Fitting a small binder around Phe73 of a Campylobacter transporter protein

Phe73 is the residue to watch on this target. It sits in a strand beside Ile71 and Phe72, with Met116 and Leu120 on nearby helices adding more greasy surface. Charge surrounds this patch: Glu70 and Lys67 on one side, Arg113, Arg148 and Arg149 on another. The target is a sulfate ABC transporter ATP-binding protein from an unclassified Campylobacter, a family that uses ATP to drive transport across membranes. The binder is a 93-residue miniprotein. Every structure and every binding outcome described here is computed; none has been measured in a laboratory.

Target sequence: MKGDENLKNYFSKLDLSGEISDKFLEQFMKDLIINRTLVIFGFEFAFAEIEIYLSSKDKNVYKRDTKAGEIFFHNFGFDICFATKDGKFGGVLIRSLRQIYPKNKSEFILGPRRCMSKILNSDIKELNFTLKISEDQENFGFRSQRIRREIDKKPLRFTSESFENFIASNGKEAKIYKTSLKRYER

Starting binder sequence: DELVEAYELAMKLMKFKSEDDSSKFQPPSDISKEELEEALEKLEKYIEESSEDEDEDEDDDEEYGPNGKPVISKLLAKLAAKLIRVALKELDE

The predicted pose of the binder on its target:
């Protein structure tokens, strides 16, 4: 369980030119939430709240022409992207993160712009982006509707149990859950 | 203009990052040190003069989706400047 996987290899698993089954999409996002961390600019983060955007499923996806695993910065945060193929594009928006390294007083970073601002206010020592097998693993994740999306009712928002516990403990309104995601399949 | 060109240069640098076997940034050979220095100066001037508010409370209410041309925010300019500084440091070594 010690192997790192670069962003390109992981994000190449989702091929935009073909049919993407809902079960595969769910497992892809579940693995990020439960089993992976992001090493970026000298930080290590767990994925606390992420949303997947696909041009085939949404009309409100920032246009892009990206390679798999490419980081796409925009005015509302950043995405880790899939390979653009046959005019189809998309990525995973980072909405909230849990900071693993360096240790921080506030463990959670809430909101996509705050996540981007956090990494931009650091000393950048290297530009590599890596997924890593998490040593601080989650047992549960949750799948829910994306925030402020009314056009596509499919639930394309994914959160960790630790994030949802933090939100509840801090008096924030819980989102409507669509399903629970266990670390181990049934 | 000049701000957009500087930003695009910085994004070109980021696209040249190695995948998973290198910890070092290696700028493309077709970008000169002088181009990087000029781009950095423009970005730093914009950052210094910008009054843009980085209000983080608006993240939950903002709509994700397609916009017209990208607006070079203060945050994006800071990213671009940091990338160029890394590239300049590597060229001096």
């Amino acid at each position: 369980m010690k192997g790192d996987e670069n962003l390109k290899n992981y994000f190449s698993k989702l091929d935009l030119s073909g049919e993407i089954s809902d079960k595969f999409l769910e497992q892809f996002m579940k693995d990020l939430i439960i089993n992976r961390t992001l090493v970026i600019f000298g930080f290590e983060f767990a994925f606390a709240e992420i949303e997947i955007y696909l041009s085939s499923k949404d009309k409100n996806v920032y246009k892009r022409d990206t390679k798999a695993g490419e980081i796409f910065f925009h005015n509302f945060g950043f995405d880790i992207c899939f390979a653009t193929k046959d005019g189809k594009f998309g990525g995973v928006l980072i909405r909230s993160l849990r900071q693993i390294y360096p240790k921080n007083k506030s463990e959670f970073i809430l909101g996509p712009r705050r996540c981007m601002s956090k990494i931009l206010n650091s000393d950048i020592k290297e530009l590599n982006f890596t997924l890593k097998i998490s040593e601080d693993q989650e047992n549960f994740g949750f799948r829910s509707q994306r925030i402020r999306r009314e056009i596509d009712k499919k639930p394309l928002r994914f959160t960790s149990e630790s994030f949802e516990n933090f939100i509840a403990s801090n008096g924030k309104e819980a989102k409507i859950y669509k399903t629970s995601l266990k670390r181990y399949e049934r | 203009d000049e701000l957009v060109e500087a930003y695009e240069l910085a994004m070109k640098l980021m696209k040249f990052k190695s995948e998973d076997d290198s910890s070092k940034f290696q700028p493309p050979s077709d970008i000169s040190k002088e181009e990087l220095e000029e781009a950095l100066e423009k970005l730093e001037k914009y950052i210094e003069e910008s009054s843009e508010d980085e209000d983080e409370d608006e993240d939950d209410d903002e709509e994700y989706g397609p916009n017209g041309k990208p607006v070079i925010s203060k945050l994006l300019a800071k990213l671009a400047a940091k990338l160029i500084r890394v590239a300049l440091k590597e060229l001096d070594e």

Each variant below is compared with the best design so far, which at first is the starting binder.

Problem: The first variant carries K17Y, in the binder's helix 1, and F25Y, in the loop after it. Both old side chains pack on the target's Leu127. Is this version a better binder than the best design so far?

Solution: No, the two are predicted to be on par, and the starting binder stays in place. Both new tyrosines still pack on Leu127, while the binder's Leu83 lets go of it. An aromatic ring can cover a leucine much as the old side chains did, which probably explains the small effect.

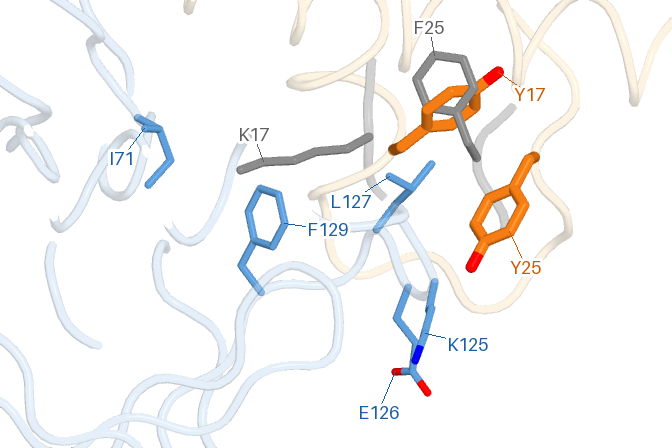
Close-up of K17Y and F25Y near the target's Leu127 and Phe129, with the old side chains gray, the new ones orange and the target's residues blue. These views use one predicted model apiece and draw its polar contacts as dashes; the description keeps to bonds found in a majority of the models.

Problem: Next come three loop mutations, D20T, Y64A and P66E. Asp20 has no steady contact. Tyr64 packs on the target's Tyr53, Tyr62, His74 and Leu93, and hydrogen-bonds to Arg64 and Asp79. Pro66 packs on Asn60. Is binding impaired?

Solution: No, predicted binding is preserved, at about the same level, and the best design is unchanged. Ala64 keeps only Tyr62, and Glu66 touches nothing steadily. However, the whole pose shifts, and the binder's Asp61 gains a salt bridge with Arg95. New contacts of this kind may offset the lost ones.

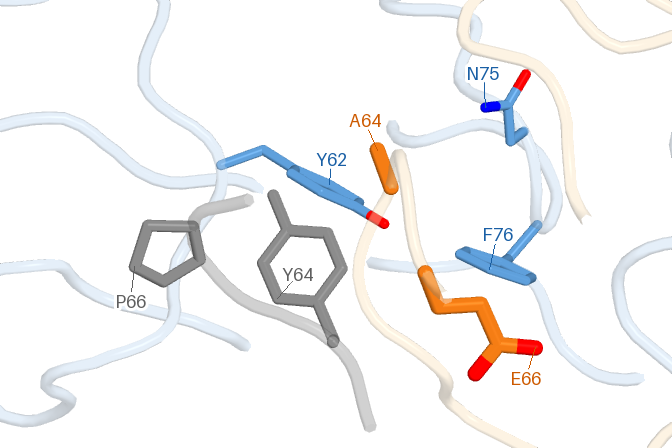
Close-up of Y64A and P66E near the target's Tyr62, Asn75 and Phe76, with the old binder laid onto the new pose.

Problem: Position 64 changes again, this time as Y64H, together with K24N and E56F, all in loops. Tyr64 has the broad set of contacts just described; Lys24 and Glu56 have no steady ones. Does this trio affect how the binder binds the target?

Solution: It doesn't appear to: the prediction is about level, and the starting binder is kept. His64 only grazes Tyr62, Asn24 remains idle, and Phe56 now packs on the target's Arg113. That new aromatic contact may make up for some of what position 64 gives away.

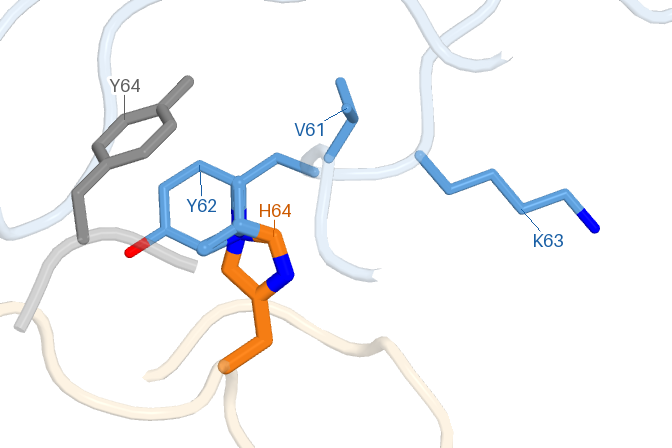
Close-up of Y64H near the target's Val61, Tyr62 and Lys63, with the old binder laid onto the new pose.

Problem: This variant combines M11Q and M14L in helix 1 with E62Y in a loop. Met11 has no steady contact, Met14 packs on the target's Phe73, and Glu62 forms a salt bridge with Arg113. How does it compare with the best design so far?

Solution: It is predicted to bind better, and it becomes the best design so far. The Gln11 side chain hydrogen-bonds to the backbone of Ile71 and Phe73 and packs on Phe72. Leu14 stays on Phe73, and Tyr62 packs on Phe76. A polar side chain that can satisfy exposed strand backbone is a likely contributor, though the three mutations arrive together.

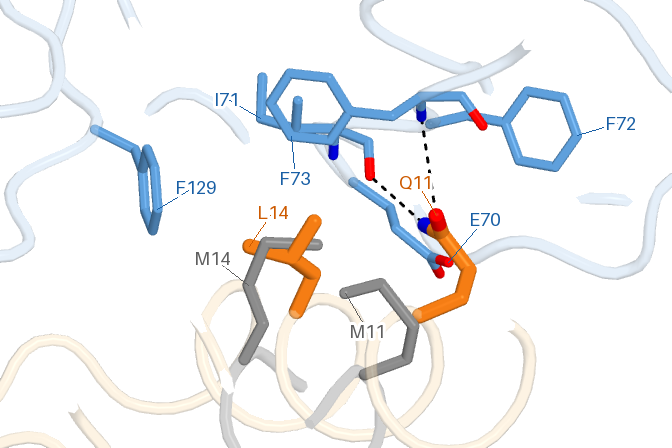
Close-up of M11Q and M14L near the target's Ile71, Phe72 and Phe73.

Problem: Now Q11H in helix 1 is paired with L79E in helix 3. Gln11 holds the backbone of Ile71 and Phe73, and Leu79 packs on the target's Phe73 and Met116. Does the pair make a better binder?

Solution: No, it is predicted to be a far poorer one, and the best design stands. The modelling doesn't settle on a trustworthy pose, so there are no new contacts to read. A negative charge at 79 would sit badly against Phe73 and Met116, but histidine at 11 may share the blame.

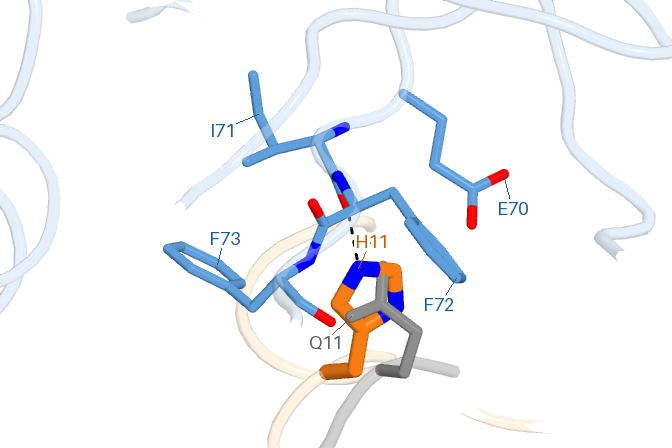
Close-up of Q11H near the target's Glu70, Ile71, Phe72 and Phe73.

Problem: Q11R, in helix 1, comes with Y62M, in a loop, and K78E, in helix 3. Gln11 holds the strand backbone, Tyr62 packs on the target's Phe76, and Lys78 packs on Leu120. Is binding impaired?

Solution: Yes, the prediction is plainly worse, and this variant is set aside. Arg11 gains a salt bridge with Glu70 and still packs on Phe72, but the hydrogen bonds to the backbone of Ile71 and Phe73 are gone. Met62 merely brushes Asn75, while Glu78 stays on Leu120. The new salt bridge apparently doesn't repay those losses.

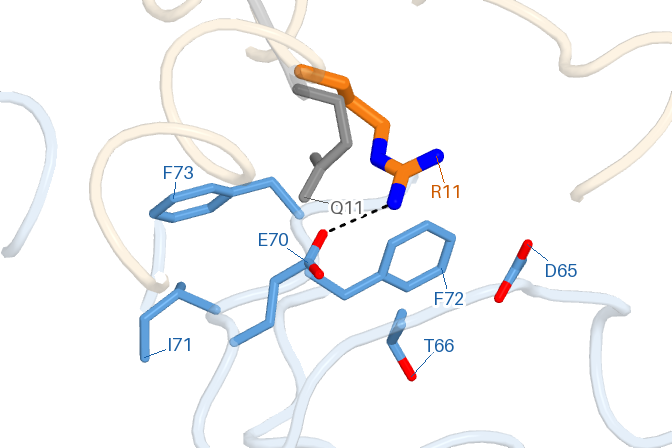
Close-up of Q11R near the target's Glu70, Ile71, Phe72 and Phe73.

Problem: Two valines go in: E56V in a loop and L79V in helix 3. Glu56 packs on the target's Arg113, and Leu79 packs on Phe73 and Met116. Do they change how the binder binds?

Solution: They seem to: predicted binding improves, and this variant becomes the best design so far. Val79 keeps Phe73 and Met116 and adds Leu120, while Val56 packs on Arg113 and Arg114. A compact greasy side chain evidently can suit the pocket at 79, although the share due to each mutation is unknown.

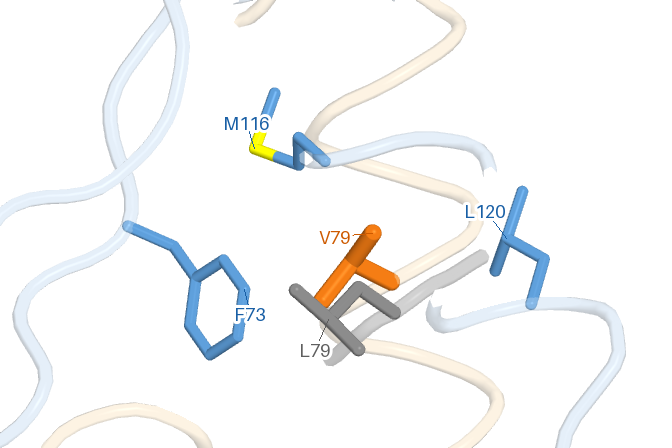
Close-up of L79V near the target's Phe73, Met116 and Leu120.

Problem: Q11H returns, now with K69Y in a loop. Gln11 hydrogen-bonds to the target's Glu70 and to the backbone of Ile71 and Phe73; Lys69 has no steady contact. How does this variant compare with the best design so far?

Solution: It is predicted to bind far worse, so nothing is carried forward. His11 packs on Phe72 and Phe73 and keeps the bond to Phe73's backbone, but loses those to Ile71 and Glu70. Tyr69 hardly meets Tyr62. The lost hydrogen bonds point the right way, yet they don't fully explain so large a drop.

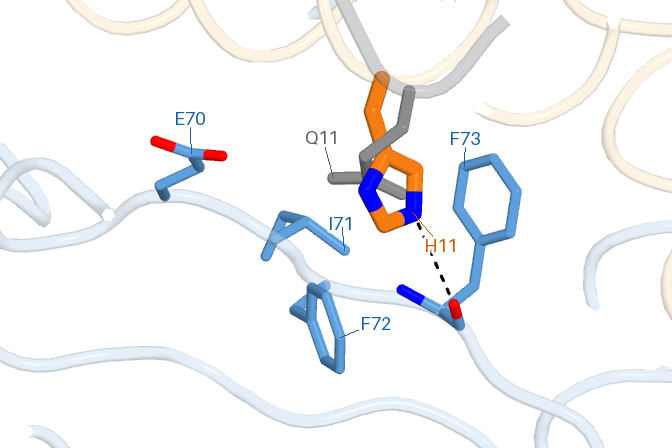
Close-up of Q11H near the target's Glu70, Ile71, Phe72 and Phe73.

Problem: E63K and S73D both sit in loops. Glu63 lightly touches the target's Tyr62 and Phe76, while Ser73 packs on and hydrogen-bonds to Asn75. Is the new version a better binder?

Solution: Yes, it is the better binder by prediction, and it becomes the best design so far. Asp73 forms a salt bridge with Arg113, as does the binder's Asp53, and the backbone of Lys63 hydrogen-bonds to Tyr62 and Asn75. Placing negative charge beside an arginine is a plausible source of the gain, with E63K possibly helping.

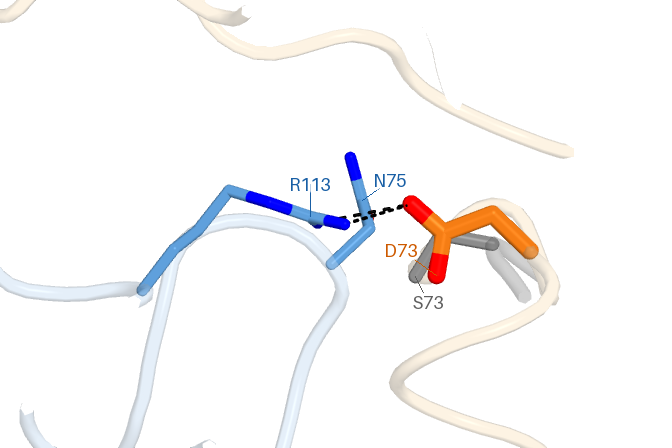
Close-up of S73D near the target's Asn75 and Arg113.

Problem: Three mutations arrive at once: K15Q in helix 1, V71R in a loop and L76K in helix 3. Lys15 forms a salt bridge with the target's Glu70 and hydrogen-bonds to the backbone of Asp65. Val71's backbone bonds to Asn75, and Leu76 packs on Phe73 and His74. Is binding impaired?

Solution: Yes, severely, according to the prediction, and the best design is retained. No reliable pose emerges, so the new contacts can't be described. Gln15 lacks the charge to pair with Glu70, and Lys76 brings charge to a greasy spot. Either could hurt, and this variant can't separate them.

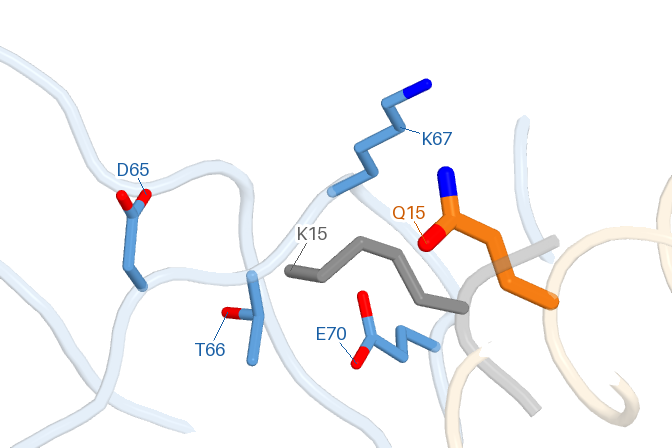
Close-up of K15Q near the target's Asp65, Lys67 and Glu70.

Problem: D57N, D60Y and G68A all fall in loops. Asp57 barely reaches the target's Phe76 and Arg149, Asp60 forms a salt bridge with Arg149, and Gly68 shares a backbone hydrogen bond with Lys63. Do these mutations affect binding?

Solution: They seem to: predicted binding weakens, and the variant is dropped. The backbone of Asn57 bonds to Arg113, Tyr60 packs on Asn75 and Arg113, and Ala68 packs on Tyr62. The salt bridges from Asp60 to Arg149 and from Asp53 to Arg113 disappear, and that loss of charge pairing probably matters.

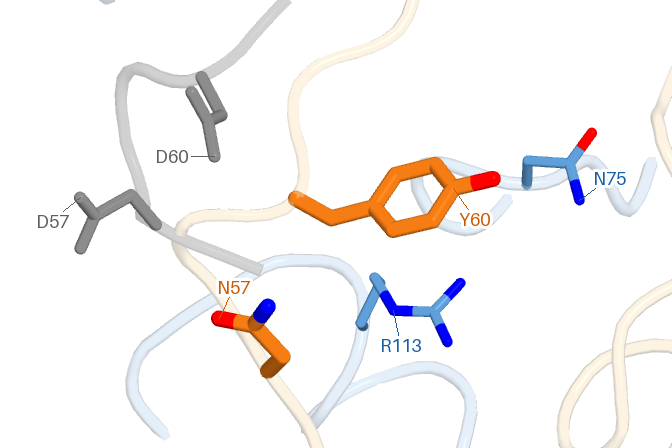
Close-up of D57N and D60Y near the target's Asn75 and Arg113, with the old binder laid onto the new pose.

Problem: K15R, in helix 1, keeps the positive charge, and D61E, in a loop, keeps the negative one. Lys15 contacts the target's Glu70, Lys67 and the backbone of Asp65; Asp61 packs on Glu150 despite the like charge. How does the variant compare with the best design so far?

Solution: It is predicted to bind worse, and the best design remains. Arg15 keeps Lys67 and the Glu70 salt bridge but loses the bond to Asp65's backbone. Glu61 only skims Phe76 and Arg148, and the binder's Glu58 loses its salt bridge with Arg95. Matching charge alone seems not to be enough here.

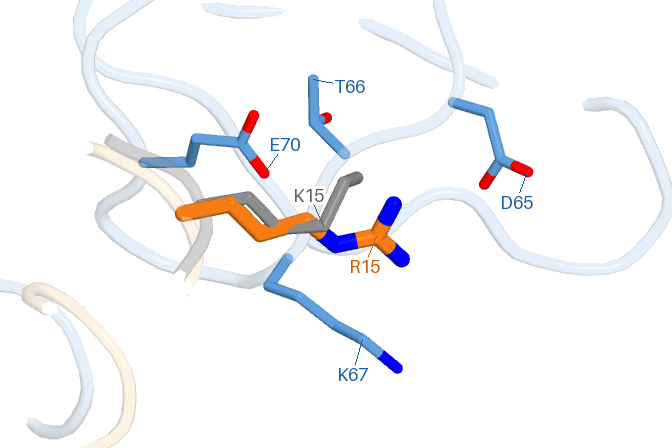
Close-up of K15R near the target's Asp65, Lys67 and Glu70.

Problem: Y7H and S18L both lie in helix 1. Tyr7 hydrogen-bonds to the backbone of the target's Phe73, and Ser18 packs on Glu70. Does the pair give a better binder?

Solution: No, the prediction puts them on par, so the best design is not replaced. His7 keeps the bond to Phe73's backbone and packs on Phe72, while Leu18 packs on Gly69 and Glu70. The main contacts at both positions survive, which fits the flat result.

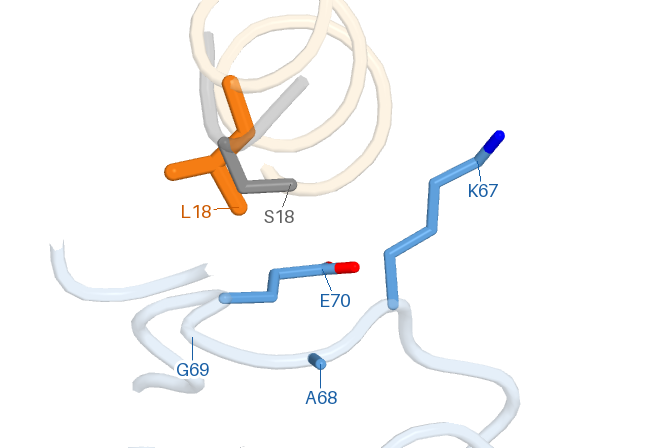
Close-up of S18L near the target's Gly69 and Glu70.

Problem: L14A is in helix 1, D61P in a loop and K82P in helix 3. Leu14 packs on the target's Ile71, Phe73 and Phe129. Asp61 packs on Glu150. Lys82 hydrogen-bonds to the backbone of Leu120 and Ser122. Is binding impaired?

Solution: Yes, the predicted loss is large, and the best design stays. Ala14 barely touches Ile71 and Phe73, Pro61 packs on Phe76 and Arg148, and Pro82 keeps Ile124 but not the hydrogen bonds. Lost greasy contact at 14 and a helix-disfavoring proline at 82 are both likely costs, though their shares are unknown.

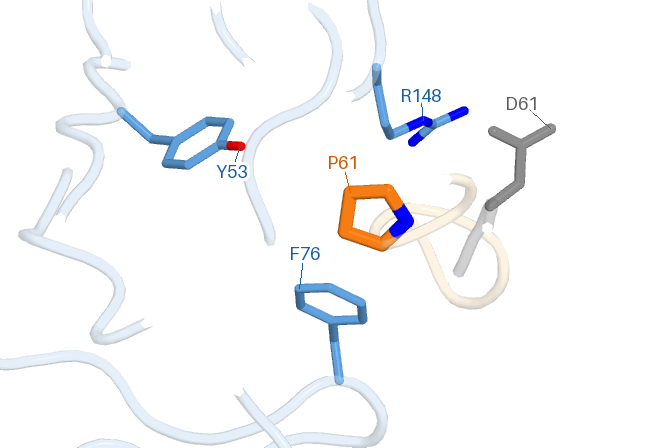
Close-up of D61P near the target's Tyr53, Phe76 and Arg148, with the old binder laid onto the new pose.

Problem: L14Y and E19D sit in helix 1, V71Y in a loop. Leu14 packs on the target's Ile71, Phe73 and Phe129, Glu19 forms a salt bridge with Lys67, and Val71's backbone bonds to Asn75. Does this affect how the binder binds?

Solution: It seems to: predicted binding weakens, and the variant isn't adopted. Tyr14 packs on Glu70, Ile71 and Phe129 but no longer on Phe73. Asp19 keeps its salt bridge, and Tyr71 packs on Asn75 without the backbone bond. Nearby, Lys15 loses its salt bridge with Glu70. The larger, more polar Tyr14 may fit this spot less well.

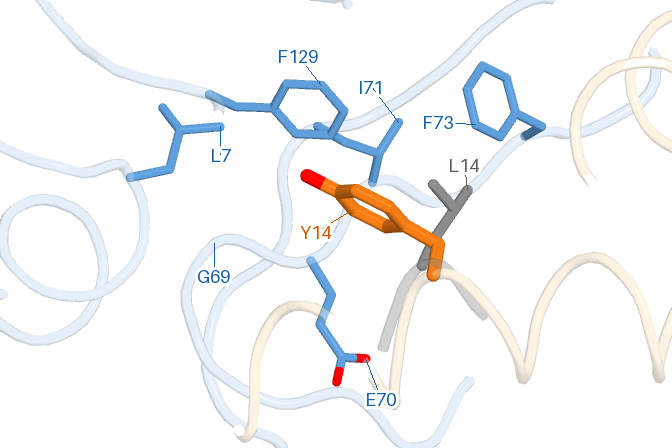
Close-up of L14Y near the target's Ile71, Phe73 and Phe129.

The best design overall is the variant that added E63K and S73D to the earlier gains. It is predicted to bind far better than the starting binder.

Final binder sequence: DELVEAYELAQKLLKFKSEDDSSKFQPPSDISKEELEEALEKLEKYIEESSEDEDVDEDDDYKYGPNGKPVIDKLLAKVAAKLIRVALKELDE

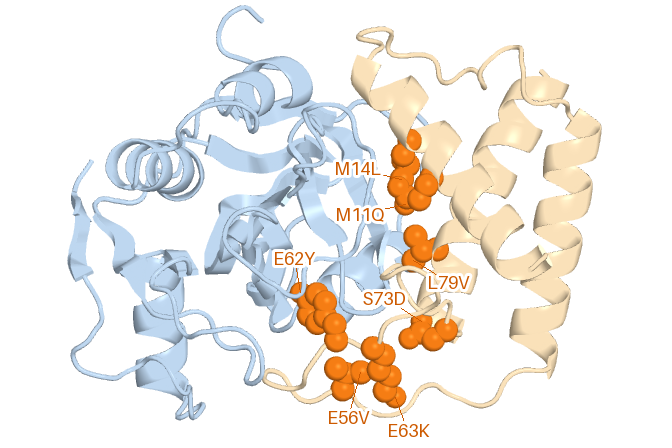
The whole final complex, with the target pale blue, the binder pale orange and the side chains that differ from the start shown as orange spheres.

What does this target want from a binder? The predictions favor a greasy core over Phe73: leucine at 14 and 76, and valine at 79, where leucine also packs. Alanine or tyrosine at 14, and charge at 76 or 79, appear only in variants that fare worse. Beside that core, glutamine at 11 suits the strand backbone; arginine and histidine there both coincide with losses. Lysine at 15 looks best placed to reach Glu70 and Asp65's backbone together, and lysine at 82 holds the backbone of Leu120 and Ser122. Around the rim, acidic side chains at 53, 59, 60 and 73 pair with Arg113 and Arg149. Some positions look forgiving: 17 and 25 accept tyrosine over Leu127, and 7 and 18 tolerate change. Avoid burying charge against Phe73, trading away the strand's backbone hydrogen bonds, or putting proline in helix 3. Most mutations were tried in company, so these are leanings of the predictions, not settled rules.